Researcher: What surface of proline reductase does this minibinder cover?

The bacterial target: MERWVEKAAPWKVEGIPWAPVTKPVKDCKIAIVTTAGVHLKSQKPFDMHDPHGDPTYREIPKDTSKEELIITHDYYDHKDADKDINVVFPIDRLKELKETGEIKDIAEINFGLMGHIDGGHIYTLINETAPEIAEKLRQQGVDAVLLTPG

The starting binder: RSARRRFAAALHFINGVDVDDDDESIADFPEPSPGRSLFVLLLPRGGGEYQVFAREVESADQVTEALRDFLEQAQEALQ

The two are predicted to dock like this:
């Protein structure tokens, strides 16, 4: 764990860079970006029929009721996440940390992807999906991003 | 390689798939044990660098502990 902190490669941010964190963690806003296939029941499900997956994302408001969330994913057993979404989308855990003052806030809009993205969809992820999410995170003043897998 | 590719690479990595089009940005992320999830916190630092914190999470019971550990490590890194 600690070796990852000191060894992260220098990553130059092109275009609109994420602002460097210069404030205490208790004053930071955190967003969730999950690749576990989480989306609102009212949103179009991710494509489970394309053999190369789905490179698109869905917006998830922080105050979305857990009963309104569902998982569409073709690659993992999500039985546990179906029972408790916090396993892959730990929104309630972050809300608890906000209430204790350990963080300042949670992003208004968080993001879900299916996480199955390969073949030609990798181009879409790199050039369209990820830049779009990053810009939306920047616009919300997000200081740090929690990535959660499928 | 651009920051967009690095963010995309992080999204791919947490699903357990190597990202072939990221030359030297593959950090030494710990490889998760089979059937385990790898939570990752990205903390941007100046100059386009990110600090990366990763922790295996086996069950819902471990989520809060992992998040608090991330926050403690991030706070130390910011000092």
């Amino acid at each position: 764990m600690e070796r990852w902190v000191e060894k992260a490669a220098p990553w130059k941010v092109e275009g609109i860079p994420w602002a460097p964190v210069t404030k205490p963690v208790k004053d930071c806003k955190i967003a969730i970006v999950t690749t576990a296939g989480v989306h609102l029941k009212s949103q179009k499900p991710f494509d489970m029929h394309d053999p190369h997956g789905d490179p698109t994302y869905r917006e998830i408001p922080k105050d979305t009721s857990k009963e309104e969330l569902i998982i569409t994913h073709d690659y993992y057993d999500h039985k546990d996440a179906d029972k408790d979404i916090n396993v892959v989308f730990p929104i309630d855990r972050l809300k608890e940390l906000k209430e204790t003052g350990e963080i300042k806030d949670i992003a208004e809009i968080n993001f879900g992807l299916m996480g199955h993205i390969d073949g030609g969809h990798i181009y879409t992820l790199i050039n369209e999906t990820a830049p779009e999410i990053a810009e939306k995170l920047r616009q919300q003043g997000v200081d740090a991003v929690l990535l959660t897998p499928g | 390689r651009s920051a967009r590719r690095r963010f995309a690479a992080a999204l791919h990595f947490i699903n357990g798939v190597d990202v072939d089009d990221d030359d030297e940005s593959i950090a030494d992320f710990p490889e998760p044990s089979p059937g385990r999830s790898l939570f990752v916190l990205l903390l941007p630092r100046g100059g386009g660098e990110y600090q990366v914190f990763a922790r295996e999470v086996e069950s819902a019971d471990q989520v809060t502990e992992a998040l608090r550990d991330f926050l403690e490590q991030a706070q130390e890194a910011l000092q």

Modeller: A largely hydrophobic one, centred on the target strand from Val145 to Leu147. The binder's first strand pairs with it, its first helix meets target Ile122 to Leu137, and its second helix covers target Val25, Arg93 and Leu97. All structures and binding effects here come from computation, not measurement. Each variant is compared with the baseline, the best design so far.

Researcher: Were the binder to carry Leu43 to Lys, how would it fare?

Modeller: Likely far worse. Leu43, on the first strand, rests against target Val21. The variant has no reliable pose, perhaps because a charge suits that nonpolar contact poorly.

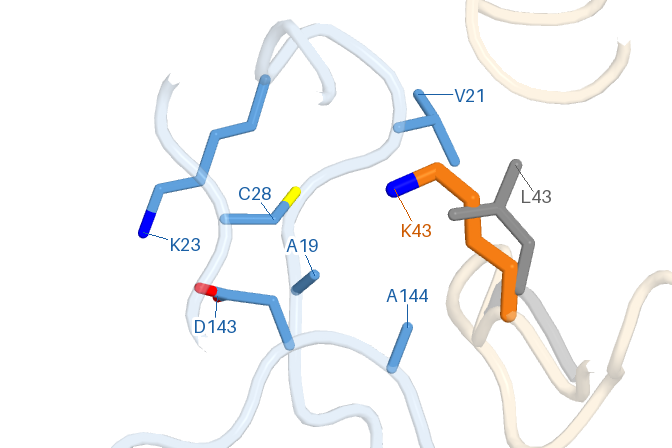
Leu43 to Lys near target Val21 and Ala144, with the old side chain gray, the new orange and target residues blue. Here and below, any dashes link polar atoms that lie close in one sampled model; only those that persist from model to model count as bonds in the text.

Researcher: Does Pro44 to Ala reduce binding?

Modeller: No, predicted binding holds, though the edit is not kept. This strand position loses its packing on target Trp18 but retains its backbone hydrogen bond with target Val21, which may matter more than the ring.

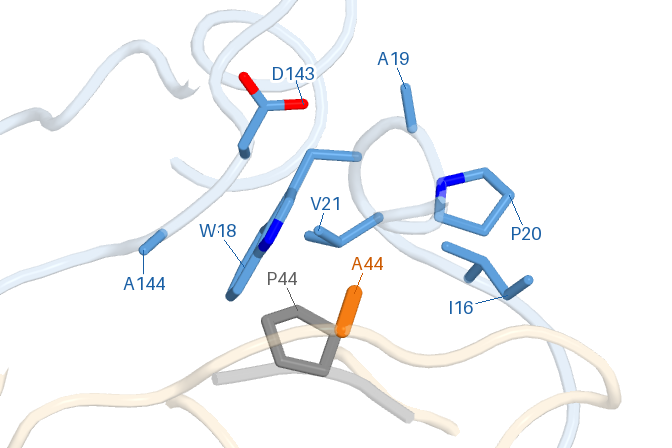
Pro44 to Ala near target Trp18 and Val21.

Researcher: Do Asp28 to Trp, Gly48 to Leu and Leu71 to Tyr leave affinity intact?

Modeller: No, predicted affinity drops sharply, with no dependable pose. Asp28, in a loop, and Gly48, on the second strand, only graze the target, whereas second-helix Leu71 nestles among target Val25, Leu97 and Ile103. Tyrosine might crowd that site, but the edits cannot be separated.

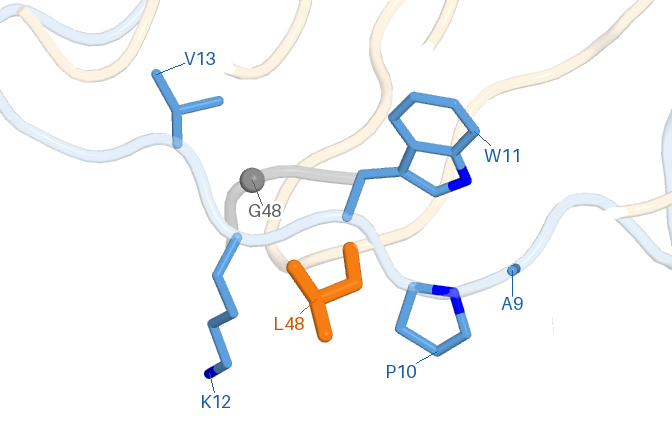
Gly48 to Leu, overlaid on the baseline pose, near target Trp11 and Val13.

Researcher: How would the binder fare with Ala60 to Tyr?

Modeller: Likely worse. Ala60, on the second helix, brushes target Asp84 and Val87. A large ring may not fit there, though the variant's placement is uncertain.

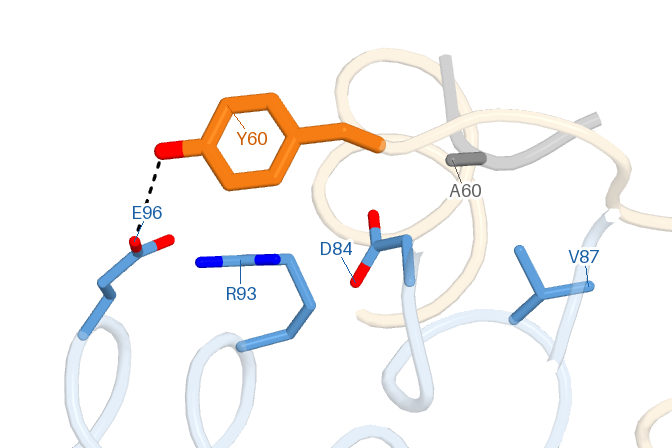
Ala60 to Tyr near target Asp84 and Val87.

Researcher: Does Gln75 to Leu reduce binding?

Modeller: Yes, greatly, in the prediction. Gln75, on the second helix, lies against target Val25 and hydrogen-bonds to its backbone. Leucine's side chain cannot make that bond, which may be why no clear pose emerges.

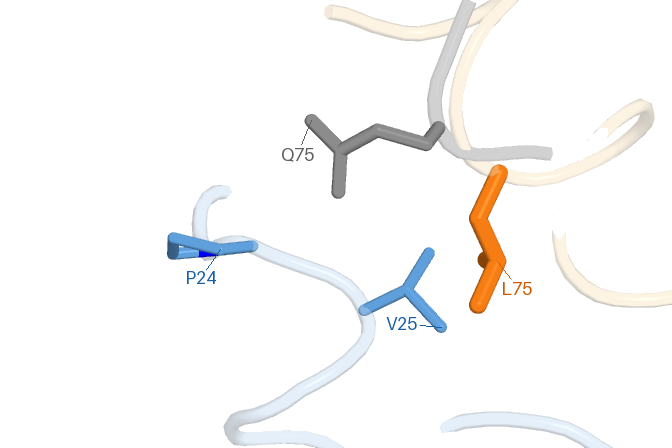
Gln75 to Leu, overlaid on the baseline pose, near target Pro24 and Val25.

Researcher: Is affinity intact with Arg55 to Lys, Gln73 to Arg and Gln75 to Glu?

Modeller: No, computed affinity drops and the pose is unresolved. Second-strand Arg55 contacts target Met1, and second-helix Gln73 skims target Val5. Glutamate at 75, like leucine, lacks glutamine's hydrogen-bond donor, but any of these edits could contribute.

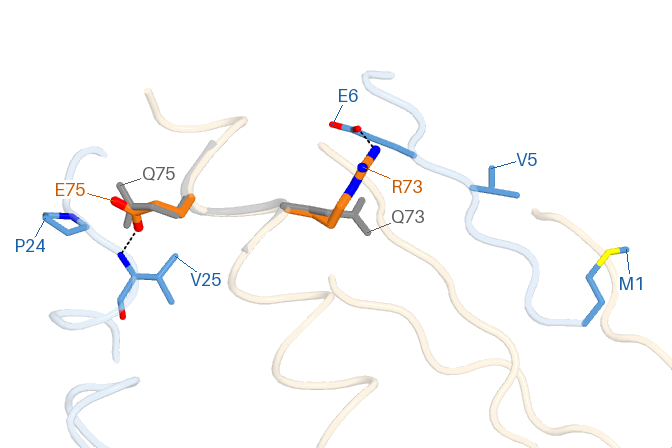
Gln75 to Glu and Gln73 to Arg near target Val25 and Val5.

Researcher: Were the binder to carry Ala8 to Ile, how would it compare?

Modeller: Likely on par, so the baseline stands. This first-helix position keeps its contacts with target Leu125 and Ile126 and adds target Ala130. The extra bulk seems tolerated without being useful.

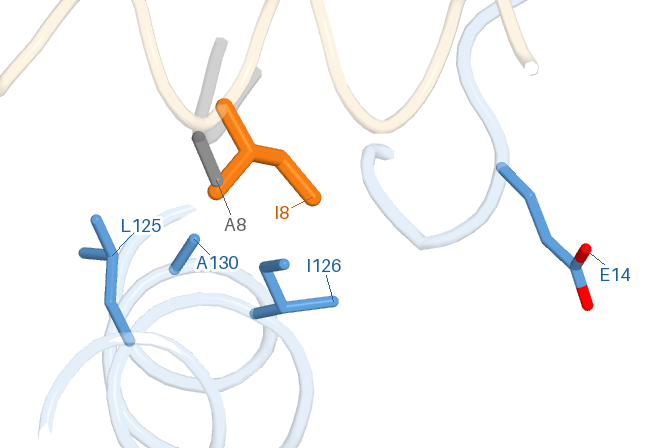
Ala8 to Ile near target Leu125, Ile126 and Ala130.

Researcher: Does Ser37 to Tyr reduce binding?

Modeller: No, it increases predicted binding, and this variant becomes the baseline. Ser37, on the first strand, hardly reaches target Pro149 and Gly150. Tyrosine packs against target Val87 and Val88, plausibly covering nonpolar surface that serine is too small to bury. The pose shifts, and binder Phe39 also meets target Val87.

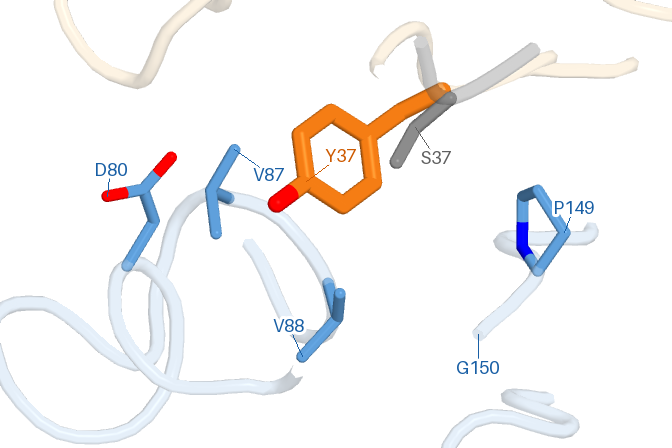
Ser37 to Tyr near target Val87, Val88 and Pro149.

Researcher: Do Ala8 to Asp, Asp28 to Asn and Leu78 to Asp preserve affinity?

Modeller: No, modelled affinity falls steeply and the binder moves. Position 8 lets go of target Ile126, and second-helix position 78 of target Val21, while 28 stays peripheral. Putting charges at nonpolar contacts is a plausible cause, though no edit is isolated.

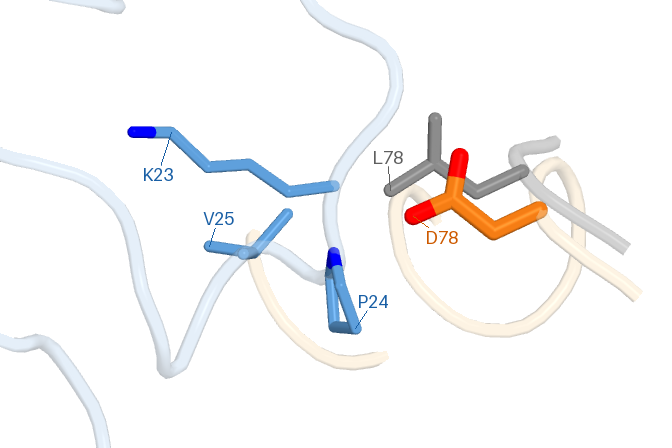
Leu78 to Asp near target Lys23, Pro24 and Val25, with the old binder overlaid on the new pose.

Researcher: How would His12 to Val fare?

Modeller: Likely level with the baseline, which stays. This first-helix position gives up target Ile122 and Leu125. As the pose shifts, binder Phe13 finds target Ile133 and binder Leu38 finds target Pro149, possibly compensating.

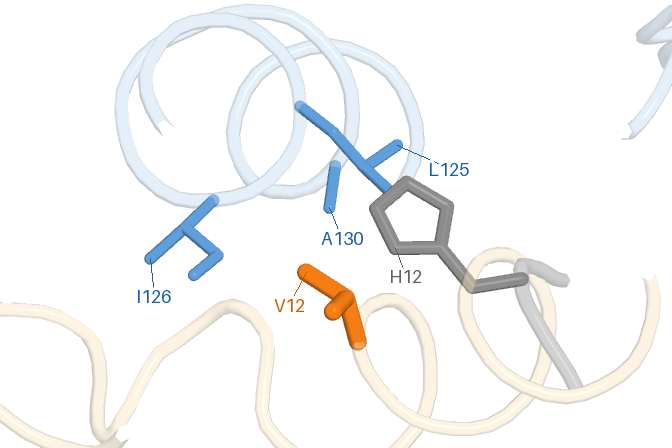
His12 to Val near target Leu125 and Ala130, with the old binder overlaid on the new pose.

Researcher: Does Arg68 to Ala weaken binding?

Modeller: Yes, it is predicted to. Arg68, on the second helix, leans on target Leu97 and forms a salt bridge with target Glu102. Alanine makes no lasting contact, suggesting that arginine's reach or charge matters.

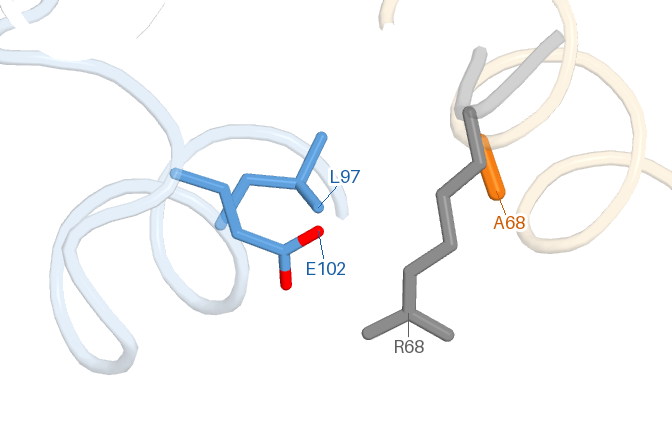
Arg68 to Ala near target Leu97 and Glu102.

Researcher: Does Leu41 to Val leave affinity intact?

Modeller: No, expected affinity drops heavily, with no trustworthy pose. Leu41 sits in the paired strand, against target Leu146. Valine is hydrophobic and suits strands, but may be too short here.

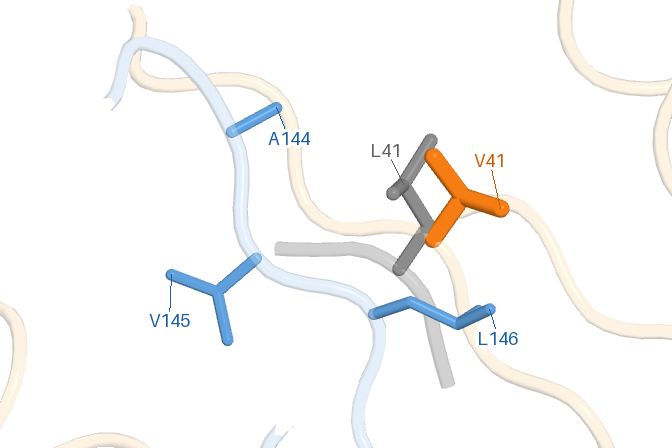
Leu41 to Val near target Ala144, Val145 and Leu146.

Researcher: Were the binder to carry Phe13 to Arg, Gly46 to Pro and Phe70 to Leu, how would it fare?

Modeller: Likely better, and all three join the baseline. Position 13, on the first helix, has no stable contact before or after. In the shifted pose, Pro46 presses on target Pro20 and Thr22 and may stiffen its loop, while second-helix Leu70 only grazes target Leu146, where phenylalanine packs. No single edit can take the credit.

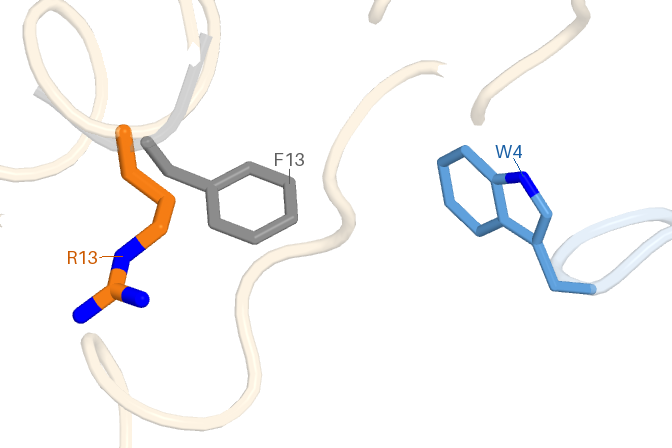
Phe13 to Arg near target Trp4.

Researcher: Do Arg4 to Tyr, Glu49 to Asp and Leu71 to Pro reduce binding?

Modeller: Yes, predicted binding is far weaker, with no settled pose. First-helix Arg4 has no consistent contact in this baseline, second-strand Glu49 meets target Lys12, and Leu71 meets target Val25 and Ile103. Proline could disrupt the second helix, though the other edits may share the blame.

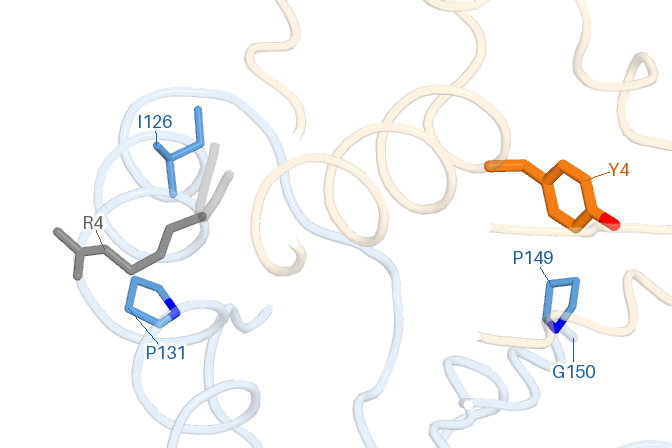
Arg4 to Tyr, overlaid on the baseline pose, near target Pro131 and Pro149.

Researcher: Is affinity unchanged by Tyr50 to Phe?

Modeller: No, predicted affinity actually increases, and the edit is kept. Tyr50, on the second strand, touches target Val13, Ile16, Pro17 and Trp18; phenylalanine, lacking the hydroxyl, keeps only Trp18. The binder shifts, bringing its Arg4 onto target Thr35, Leu147 and Thr148. That may help, as the local contacts do not explain the gain.

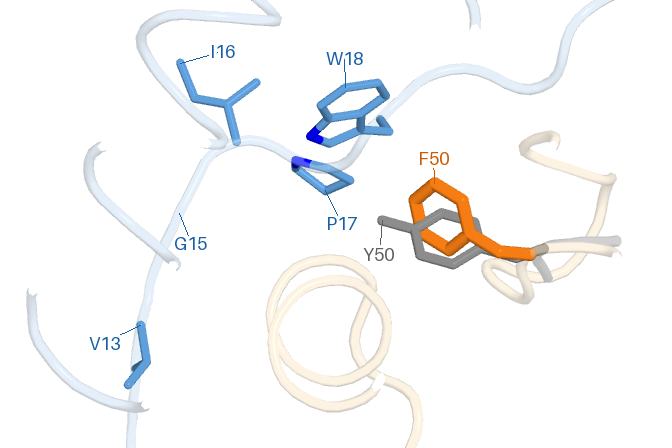
Tyr50 to Phe near target Ile16, Pro17 and Trp18.

Researcher: How would the binder do with Leu41 to Glu?

Modeller: Likely far worse, and it cannot be placed reliably. Leu41 now only skims target Ala144 to Leu146, so contacts explain little. Taken with valine's result, this suggests the site needs both leucine's shape and its nonpolar character.

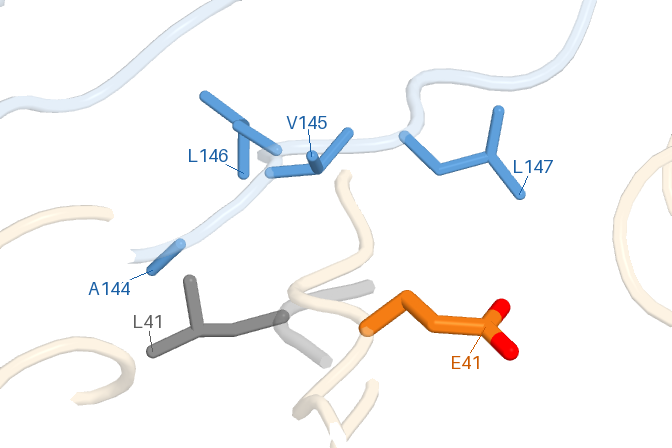
Leu41 to Glu near target Ala144, Val145 and Leu146.

Researcher: Which design is best overall?

Modeller: The one combining Ser37 to Tyr, Phe13 to Arg, Gly46 to Pro, Phe70 to Leu and Tyr50 to Phe. It is predicted to bind far better than the start, with a confidently modelled interface.

Its sequence: RSARRRFAAALHRINGVDVDDDDESIADFPEPSPGRYLFVLLLPRPGGEFQVFAREVESADQVTEALRDLLEQAQEALQ

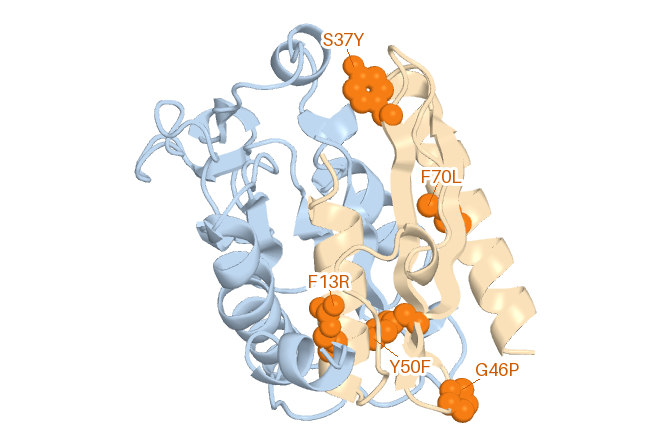
The final complex, target pale blue and binder pale orange, with side chains that differ from the start as orange spheres.

Researcher: What does this target want from a binder?

Modeller: The predictions favor a paired strand flanked by nonpolar packing. Binder Val40, Leu42 and Pro44 make backbone hydrogen bonds with target Leu147, Val145 and Val21. Around them, the preferred binder has leucines at 41 and 43, tyrosine at 37 over target Val87 and Val88, and phenylalanine at 50 against target Trp18. Its second helix supplies leucines at 67, 71 and 78, plus polar anchors: Arg68 for target Glu102, and Gln75 for the backbone of target Val25.

Binder positions 8, 12 and 44 tolerate the nonpolar replacements tried. The predictions argue against charges at 41 or 43, shortening Leu41 or Arg68, a large ring at 60 and losing the amide at 75. Less certainly, since those edits come in groups, they disfavor aspartate at 8 or 78 and tyrosine or proline at 71.